A phenylalanine offers its backbone for strand pairing at the heart of this site, on a MYND-type domain-containing protein from Mortierellaceae. Acidic loops surround it. All structures here are computed, and each outcome reflects a model's assessment of the interface rather than a measurement.

The target, possibly one domain of the full protein, is: MSVLLDPRVFPGYNDLPYENDVEPDYYTQNHRGVFEPRRHWCFMGEIVDDTHSDSAFLRHRMNVRDRDGAVIPVFFYLDADIRDTFDATVLKNGNTLFARYAQQHSFMDGSEGLRLEEPELFRVVPFAMEAILDAYKEGDGWAQDGKVCRKCEAKATHRCGKCKKAFYCTRECQTDHWKAHRPTCKILTAVGPVTALDHTRFTDFVSFT

The starting minibinder, of 64 residues, is: MEKIKILLRKFRAKDKNGKIVPVIYKFYTSDGRKYEVYYDGSDNYIFKSDSKSEVKAYIKEIIK

Predicted structure:
């Protein structure tokens, strides 16, 4: 089963650790007495209010809906040299945010949400969250089927080079099936880097870049 | 007085002498926010500030 479908690895906002909290599910104390992550985690939320995502204000802002239906604000506190190169045009309704090591944050105005400071720790993909979840459920079904051609159900000898999850017995079957496979393939390919690590073992922070 | 130290970030960069600087900064909670910069494996901080921005600026200055 894909880790993307596991809410312990890809939690909604209310299941994230609070900023400066050392919850044992997320943190462990090393031999030097320093708390560090015990595992990797990543917040997932669909952008549902992009009104201020490219505002002239000091920082970009948007609202996202998480996998549990909670709607929370996201503020970007990027360093000045990064702000000039940050592509805010991807912060659009219907796109999905992934933010590694996200934490619950209380803002000065009393609201609660995400404070994102490190662009290498978050990524936005141009797909709706439900479409991503559906693609990963479909991919899990393929994994359960084993090496079976998605077109003809015969024993498969090849794997789709893009998503690396669909199997085919011949290139002809793959070509014939492409129109049906393409929507899921595109999503799995775009989101693959988000899920491509061993989330159970923390040795260092893992960036998207 | 009890202080909780949390690893916020590691950097793997070279300093002005070419030495690899896995820089770790820590957070104290008992008497306000403190951000400390260490060389990896050191018990002594090389920079401390109440401002995360100042810590990030310091780190940028000591790496290429």
């Amino acid at each position: 089963m894909s880790v993307l479908l596991d809410p312990r690895v890809f939690p909604g906002y209310n299941d994230l650790p609070y900023e400066n909290d050392v919850e044992p599910d997320y943190y462990t104390q090393n031999h030097r007495g320093v708390f560090e992550p015990r595992r990797h985690w990543c917040f997932m939320g669909e952008i549902v209010d992009d009104t201020h995502s490219d505002s002239a204000f000091l920082r970009h802002r948007m609202n996202v809906r998480d996998r549990d239906g909670a709607v929370i604000p996201v503020f970007f506190y990027l360093d000045a040299d990064i702000r000039d190169t940050f592509d805010a045009t991807v912060l659009k309704n219907g796109n999905t945010l992934f933010a590694r090591y996200a934490q619950q944050h209380s803002f000065m105005d009393g609201s609660e949400g995400l404070r994102l400071e490190e662009p290498e720790l978050f990524r936005v993909v141009p797909f709706a969250m439900e479409a991503i979840l559906d693609a990963y459920k479909e991919g899990d079904g393929w994994a359960q089927d084993g090496k079976v051609c998605r077109k003809c159900e015969a024993k498969a000898t090849h794997r789709c080079g893009k998503c690396k999850k669909a199997f085919y017995c011949t290139r002809e079957c793959q070509t014939d099936h492409w129109k049906a496979h393409r929507p899921t393939c595109k999503i799995l390919t775009a989101v693959g880097p988000v899920t491509a690590l061993d989330h159970t073992r923390f040795t260092d922070f893992v960036s998207f870049t | 007085m009890e202080k909780i130290k949390i690893l916020l970030r590691k950097f793997r960069a070279k300093d002005k002498n070419g030495k690899i600087v896995p820089v770790i900064y820590k957070f104290y909670t008992s008497d306000g926010r403190k951000y400390e910069v260490y060389y990896d494996g050191s018990d002594n901080y090389i920079f401390k500030s109440d401002s995360k921005s100042e810590v990030k600026a310091y780190i940028k200055e000591i790496i290429k």

In the binder's first strand, Lys5 and Leu7 form backbone hydrogen bonds with target Phe35, while Arg9 and Arg12 reach nearby carboxylates. Lys52, Lys56 and Lys60 on the binder's helix face target Asp79, Asp81, Glu117 and Glu118. Each variant is made from the best design so far, called the template, and compared with it.

## Variant 1

Mutating isoleucine 6 to arginine and leucine 7 to proline is predicted to impair binding. In the template, Ile6 rests against target Asn20 and Val22, and Leu7 pairs with target Phe35. The variant cannot be placed reliably. Proline lacks an amide hydrogen and may disrupt the pairing, although the arginine could also contribute.

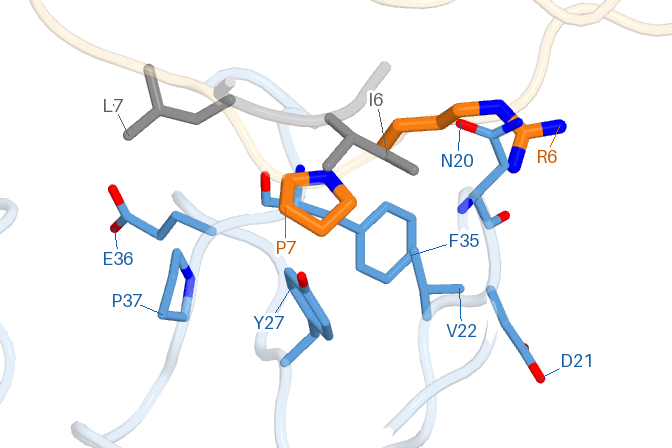
Leucine 7 to proline and isoleucine 6 to arginine are overlaid on the template's pose near target Asn20, Val22 and Phe35, with old side chains gray, new ones orange and target residues blue. Throughout, dashed lines are the polar contacts of just the one model drawn; the text goes by what most predictions agree on, which may be fewer bonds.

## Variant 2

Lysines 5, 10 and 56 all change to arginine, and computed binding goes up. On the first strand, Arg5 adds a hydrogen bond to the backbone of target Arg32, and Arg10 adds a salt bridge to target Asp204. Helix residue Arg56 keeps the bridges to target Asp79 and Glu118. Arginine's reach and multiple donors plausibly help, but no single mutation can be credited. This variant becomes the template.

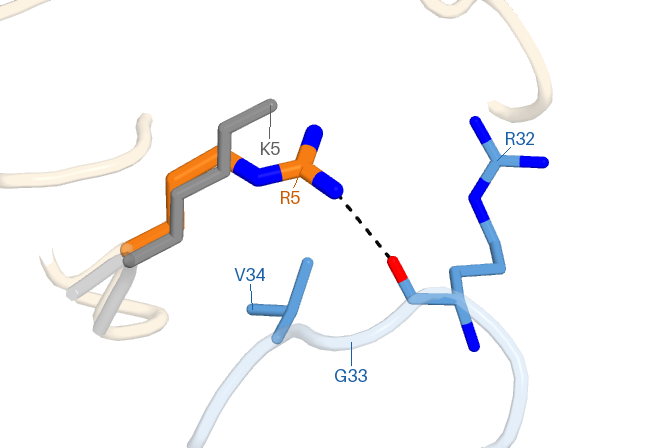
Lysine 5 to arginine is shown beside target Arg32, Gly33 and Val34.

## Variant 3

Arginine 5 to glutamate, leucine 8 to proline and lysine 52 to glutamate are together predicted to be severely damaging. No dependable bound arrangement emerges. Leu8 only grazes target Phe205, but proline there could distort the pairing strand. Both glutamates reverse a charge, one where Lys52 bridges to target Glu117, so several causes are possible.

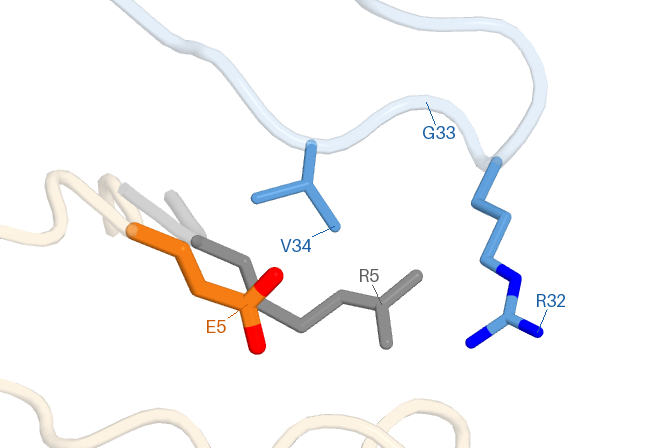
Arginine 5 to glutamate appears with target Arg32, Gly33 and Val34.

## Variant 4

The modelled interaction gets weaker on changing arginine 5 to glycine and serine 53 to isoleucine. Gly5 still pairs with target Phe35 but has no side chain to reach target Arg32 or Val34. On the helix, nonpolar Ile53 cannot reproduce the serine's hydrogen bond to target Asp79. Either loss may matter, as may glycine's flexibility within a strand.

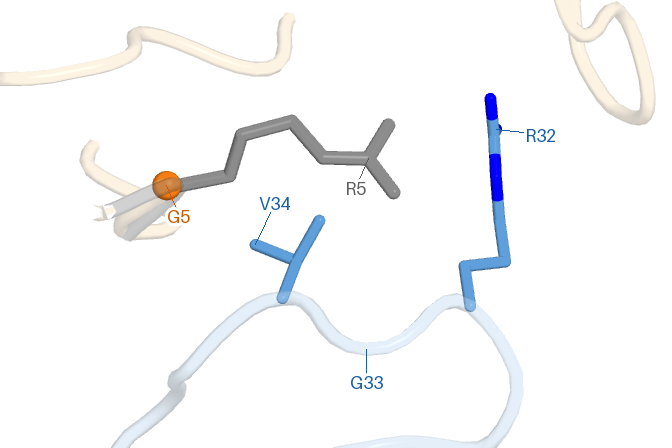
Arginine 5 to glycine is drawn next to target Arg32, Gly33 and Val34.

## Variant 5

Isoleucine 6 to leucine, with serine 53 to tyrosine, is predicted to destabilize the complex. The side chain at position 6 shifts from target Val22 to Tyr27 and Phe35, and binder Arg5 loses its bond to target Arg32. Bulky Tyr53 trades the hydrogen bond with target Asp79 for glancing contacts. The new packing apparently fails to repay these losses.

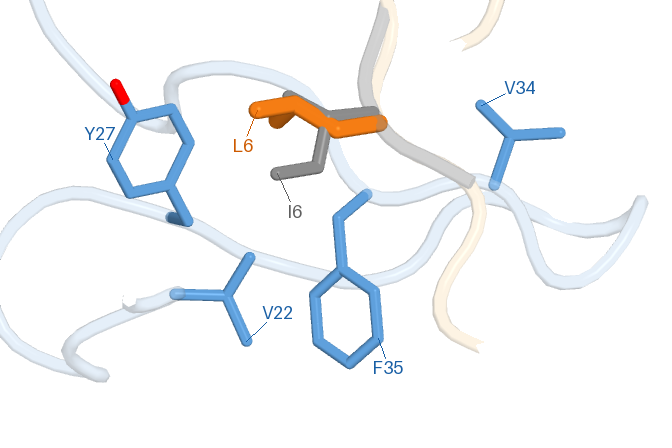
Isoleucine 6 to leucine is shown among target Val22, Tyr27 and Phe35.

## Variant 6

With arginine 5 to glutamine and leucine 7 to valine, computed binding goes down. Both positions still pair with target Phe35, and Val7 still meets target Glu36 and Phe205, but Gln5 lacks the bond to target Arg32. Salt bridges elsewhere are both gained and lost. The missing bond or a looser fit of the smaller valine could be responsible.

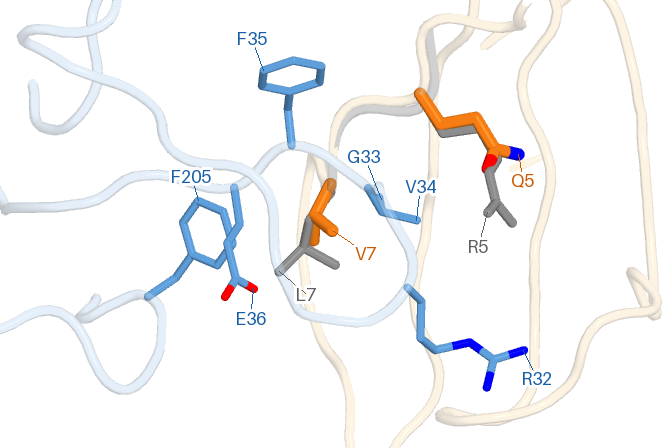
Leucine 7 to valine and arginine 5 to glutamine appear with target Arg32, Phe35, Glu36 and Phe205.

## Variant 7

Mutating tyrosine 28 to serine and serine 53 to glutamate is predicted to improve binding. On the second strand, Ser28 gives up the tyrosine's contacts with target Asn20, and neighbouring Phe27 settles against that residue instead. Glu53 exchanges a hydrogen bond to target Asp79 for a salt bridge to target Arg59. Binder Arg10 gains a bridge to target Glu36, while binder Arg12 and Lys26 each lose one. The benefit may lie in the rearrangement as a whole, and both mutations are carried forward.

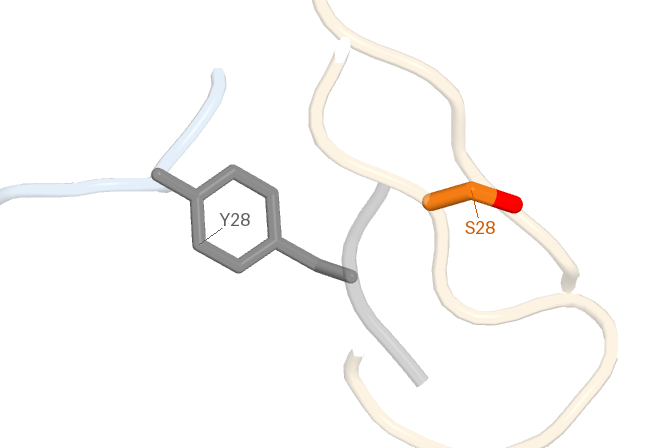
Tyrosine 28 to serine is shown with the old binder overlaid on the new pose and no target residue near enough to draw.

## Variant 8

Arginine 5 to tryptophan and arginine 9 to lysine are jointly predicted to be damaging. Trp5 retains contact with target Val34 and Phe35 but not the bond to Arg32. Arg9 bridges to target Glu118 and Glu120, whereas Lys9 merely brushes the surface, suggesting that positive charge alone is insufficient there.

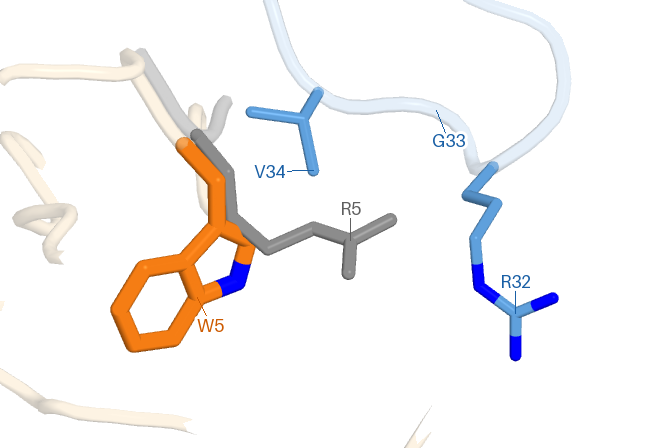
Arginine 5 to tryptophan is drawn beside target Arg32, Gly33 and Val34.

## Variant 9

Changing valine 21 to isoleucine and lysine 26 to leucine is predicted to stabilize the complex. Both lie in the second strand, where position 21 makes no lasting target contact before or after. Leu26, like the lysine, lies against target Val34, and binder Ile6 gains contact with target Tyr27. A wholly nonpolar partner may suit the valine better, though an indirect effect of Ile21 remains possible. This design is the new template.

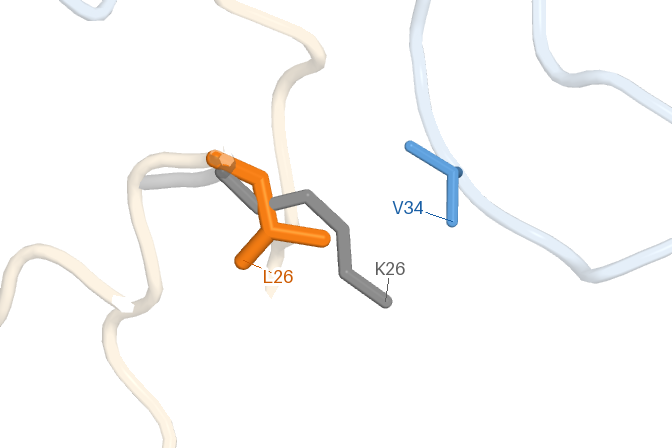
Lysine 26 to leucine is shown with target Val34.

## Variant 10

Isoleucine 24 to leucine and phenylalanine 27 to asparagine make the modelled interaction weaker. Neither residue at position 24 steadily engages the target. Asn27 replaces aromatic packing against target Asn20 with a hydrogen bond, which may be a poor exchange because polar groups must shed water to bond with each other.

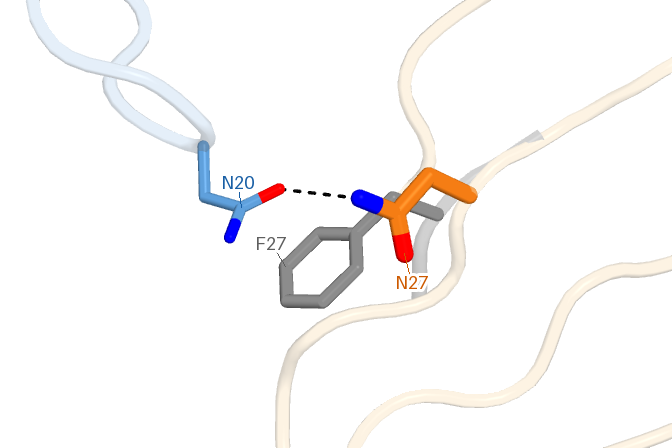
Phenylalanine 27 to asparagine appears beside target Asn20.

## Variant 11

Combining lysine 3 to proline with phenylalanine 27 to asparagine is predicted to impair binding. Position 3, in a loop, has no persistent target contact. Asn27 again bonds to target Asn20, while binder Arg5 loses its bond to target Arg32 and binder Arg9 its packing against target Glu118 and Phe205. The repeated outcome casts suspicion on the asparagine without isolating it.

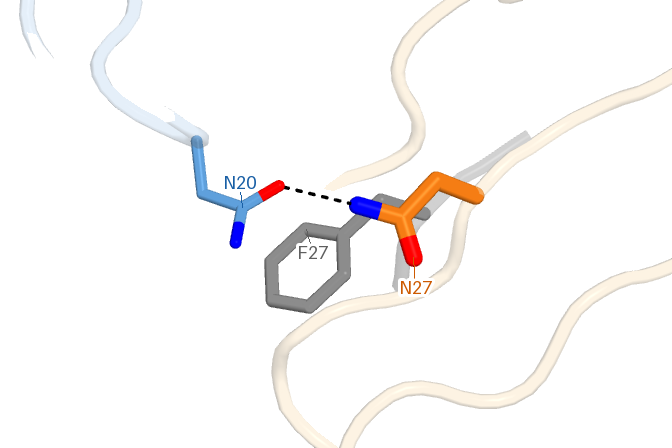
Target Asn20 is drawn with the mutation of phenylalanine 27 to asparagine.

## Variant 12

Computed binding goes down with arginine 9 to glycine, threonine 29 to leucine and aspartate 40 to glutamate. The template's Arg9 lies along target Glu118, Leu121 and Phe205 and forms a salt bridge with Glu118. Glycine keeps only a faint contact with Phe205. Loop positions 29 and 40 do not steadily meet the target, so removal of the arginine is the likeliest cause.

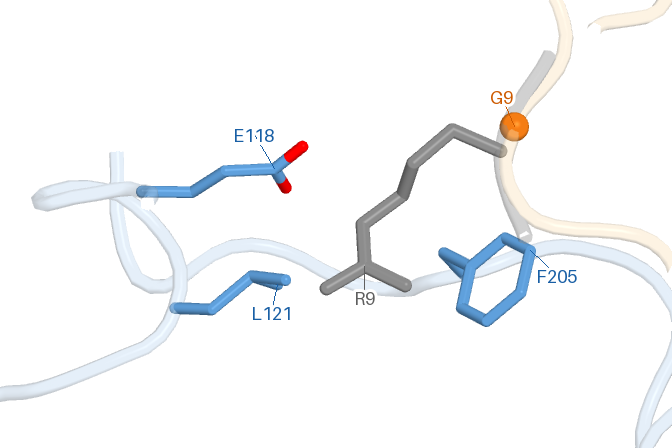
Arginine 9 to glycine is shown among target Glu118, Leu121 and Phe205.

## Variant 13

Arginine 5 to aspartate, with lysine 60 to asparagine, is predicted to be tolerated, leaving computed binding about the same. Asp5 keeps target Val34 and Phe35 as partners but loses Arg32. Asn60 replaces salt bridges to target Asp79 and Asp81 with a hydrogen bond to Asp79. New packing of binder Arg56 against target Glu117 and Glu118 may compensate, or the lost bonds may be worth little. The template is retained.

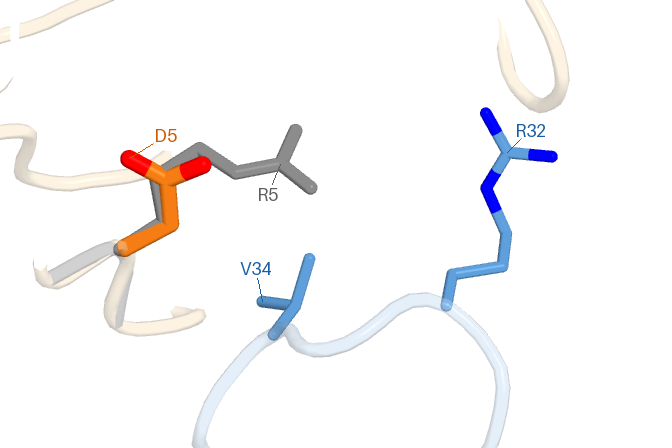
Arginine 5 to aspartate appears next to target Arg32 and Val34.

## Variant 14

Mutating leucine 8 to arginine and arginine 9 to glutamine is predicted to destabilize the complex. Arg8 gains a hydrogen bond to target Asn20, which the leucine only skims. The shorter, neutral Gln9, however, loses the salt bridge to target Glu118 and most of the surrounding packing, which probably outweighs that gain.

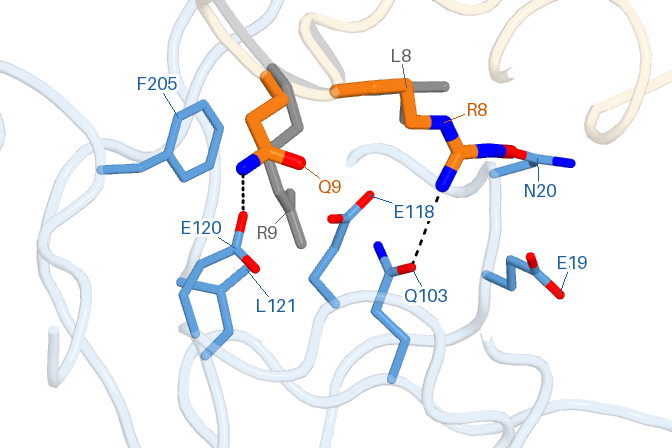
Arginine 9 to glutamine and leucine 8 to arginine are drawn with target Asn20, Glu118, Leu121 and Phe205.

## Variant 15

The modelled interaction gets weaker with leucine 26 to valine and lysine 52 to glutamine. Val26 scarcely reaches target Val34. On the helix, Gln52 offers a hydrogen bond to target Glu117 in place of salt bridges to target Glu19 and Glu117. It also removes a like-charge approach to target Arg115, but that relief seems too small to offset the losses.

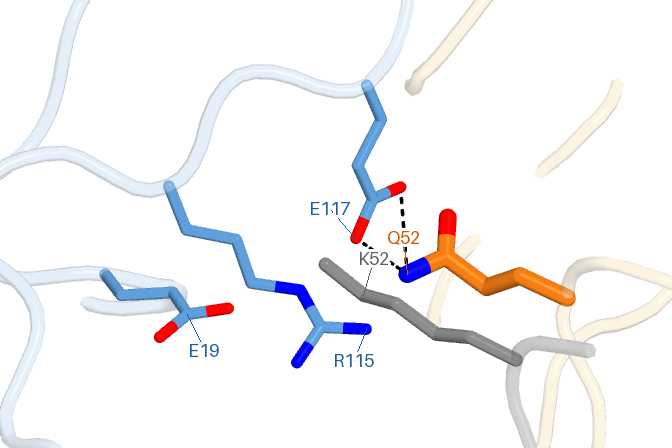
Lysine 52 to glutamine is shown near target Glu19, Arg115 and Glu117.

## Variant 16

Phenylalanine 27 to asparagine, serine 28 to valine and valine 55 to alanine are predicted to be damaging in combination. Asn27 once more substitutes a hydrogen bond for ring packing at target Asn20, while positions 28 and 55 form no stable target contact. The shared mutation is an increasingly likely cause, although Ala55 could also loosen the binder's own fold.

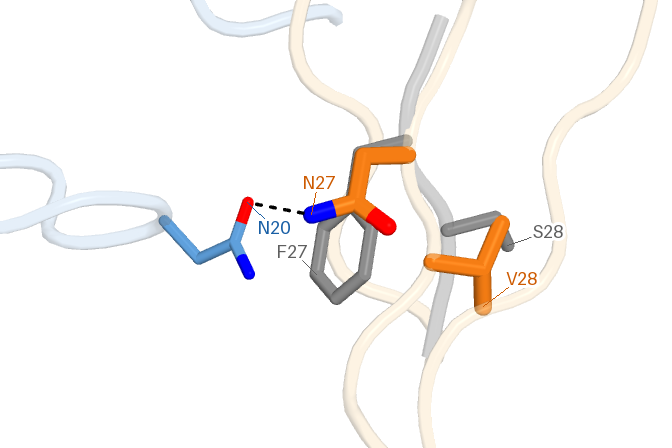
Phenylalanine 27 to asparagine and serine 28 to valine appear with target Asn20.

## Variant 17

Changing arginine 9 to glycine, lysine 19 to asparagine and threonine 29 to leucine is predicted to impair binding. Gly9 again forfeits contact with target Glu118 and Leu121, and the other two positions have no consistent target partner. This supports a role for Arg9, with the caveat that both Gly9 variants also carry Leu29.

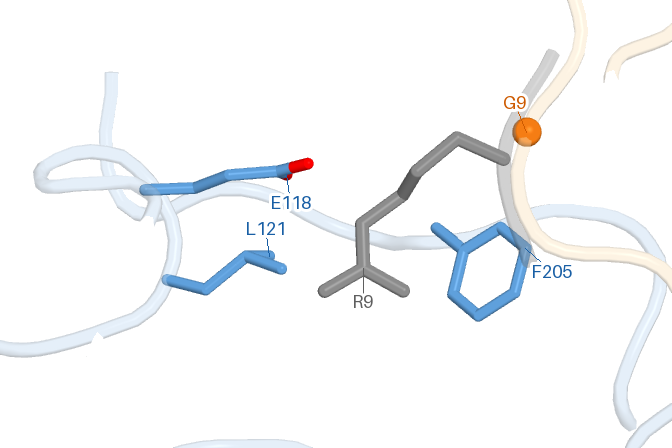
Arginine 9 to glycine is drawn beside target Glu118, Leu121 and Phe205.

## Variant 18

With leucine 8 to valine and phenylalanine 27 to leucine, computed binding goes down. Position 8 stays marginal to the interface and Leu27 still leans on target Asn20, so the local contacts explain little. Farther away, the bridges from binder Lys52 to target Glu19 and from binder Arg56 to target Glu118 disappear as other contacts form, hinting at a shift in how the binder sits.

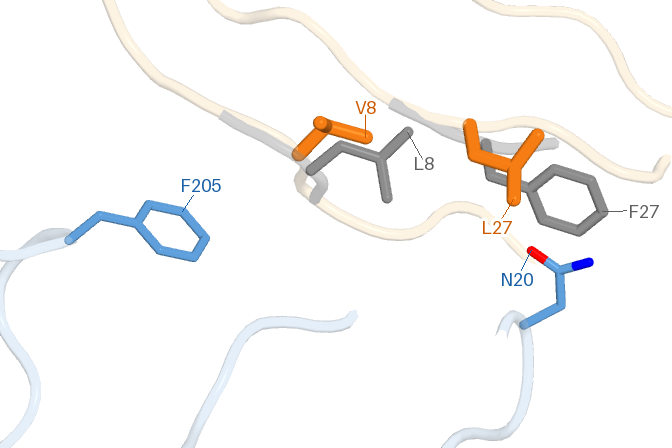
Phenylalanine 27 to leucine and leucine 8 to valine are shown with target Asn20 and Phe205.

## What the predictions favor

The best design overall is variant 9, whose predicted binding is far better than that of the starting design. It carries the new residues Arg5, Arg10, Ile21, Leu26, Ser28, Glu53 and Arg56.

Its sequence is: MEKIRILLRRFRAKDKNGKIIPVIYLFSTSDGRKYEVYYDGSDNYIFKSDSKEEVRAYIKEIIK

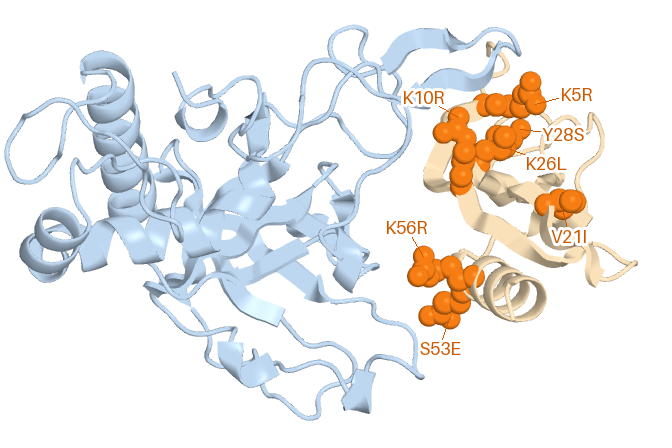
The whole final complex is shown with the target pale blue, the binder pale orange and side chains that differ from the start as orange spheres.

The predictions favor a regular binder strand that pairs with target Phe35 through positions 5 and 7, supported by nonpolar Ile4, Ile6 and Leu7. Arginine at position 5 adds a bond to the backbone of target Arg32, but it appears dispensable, since aspartate is tolerated alongside Asn60. On the second strand, the preferred design places leucine at position 26 against target Val34 and an aromatic ring at position 27 against target Asn20.

Around this core, the acidic target favors long, basic side chains. Binder Arg9 combines a salt bridge to target Glu118 with packing against Leu121 and Phe205, and binder Arg10 reaches target Glu36 and Asp204. Helix residues Lys52, Arg56 and Lys60 meet further carboxylates, although Lys60 seems replaceable. Acidic binder residues fit where a target arginine answers them, as with Asp43 opposite target Arg32.

The predictions disfavor proline in the pairing strand, shorter residues at position 9 and loss of the ring at position 27. Because every variant combines mutations, these preferences remain inferences, firmest where the same outcome recurs in different combinations.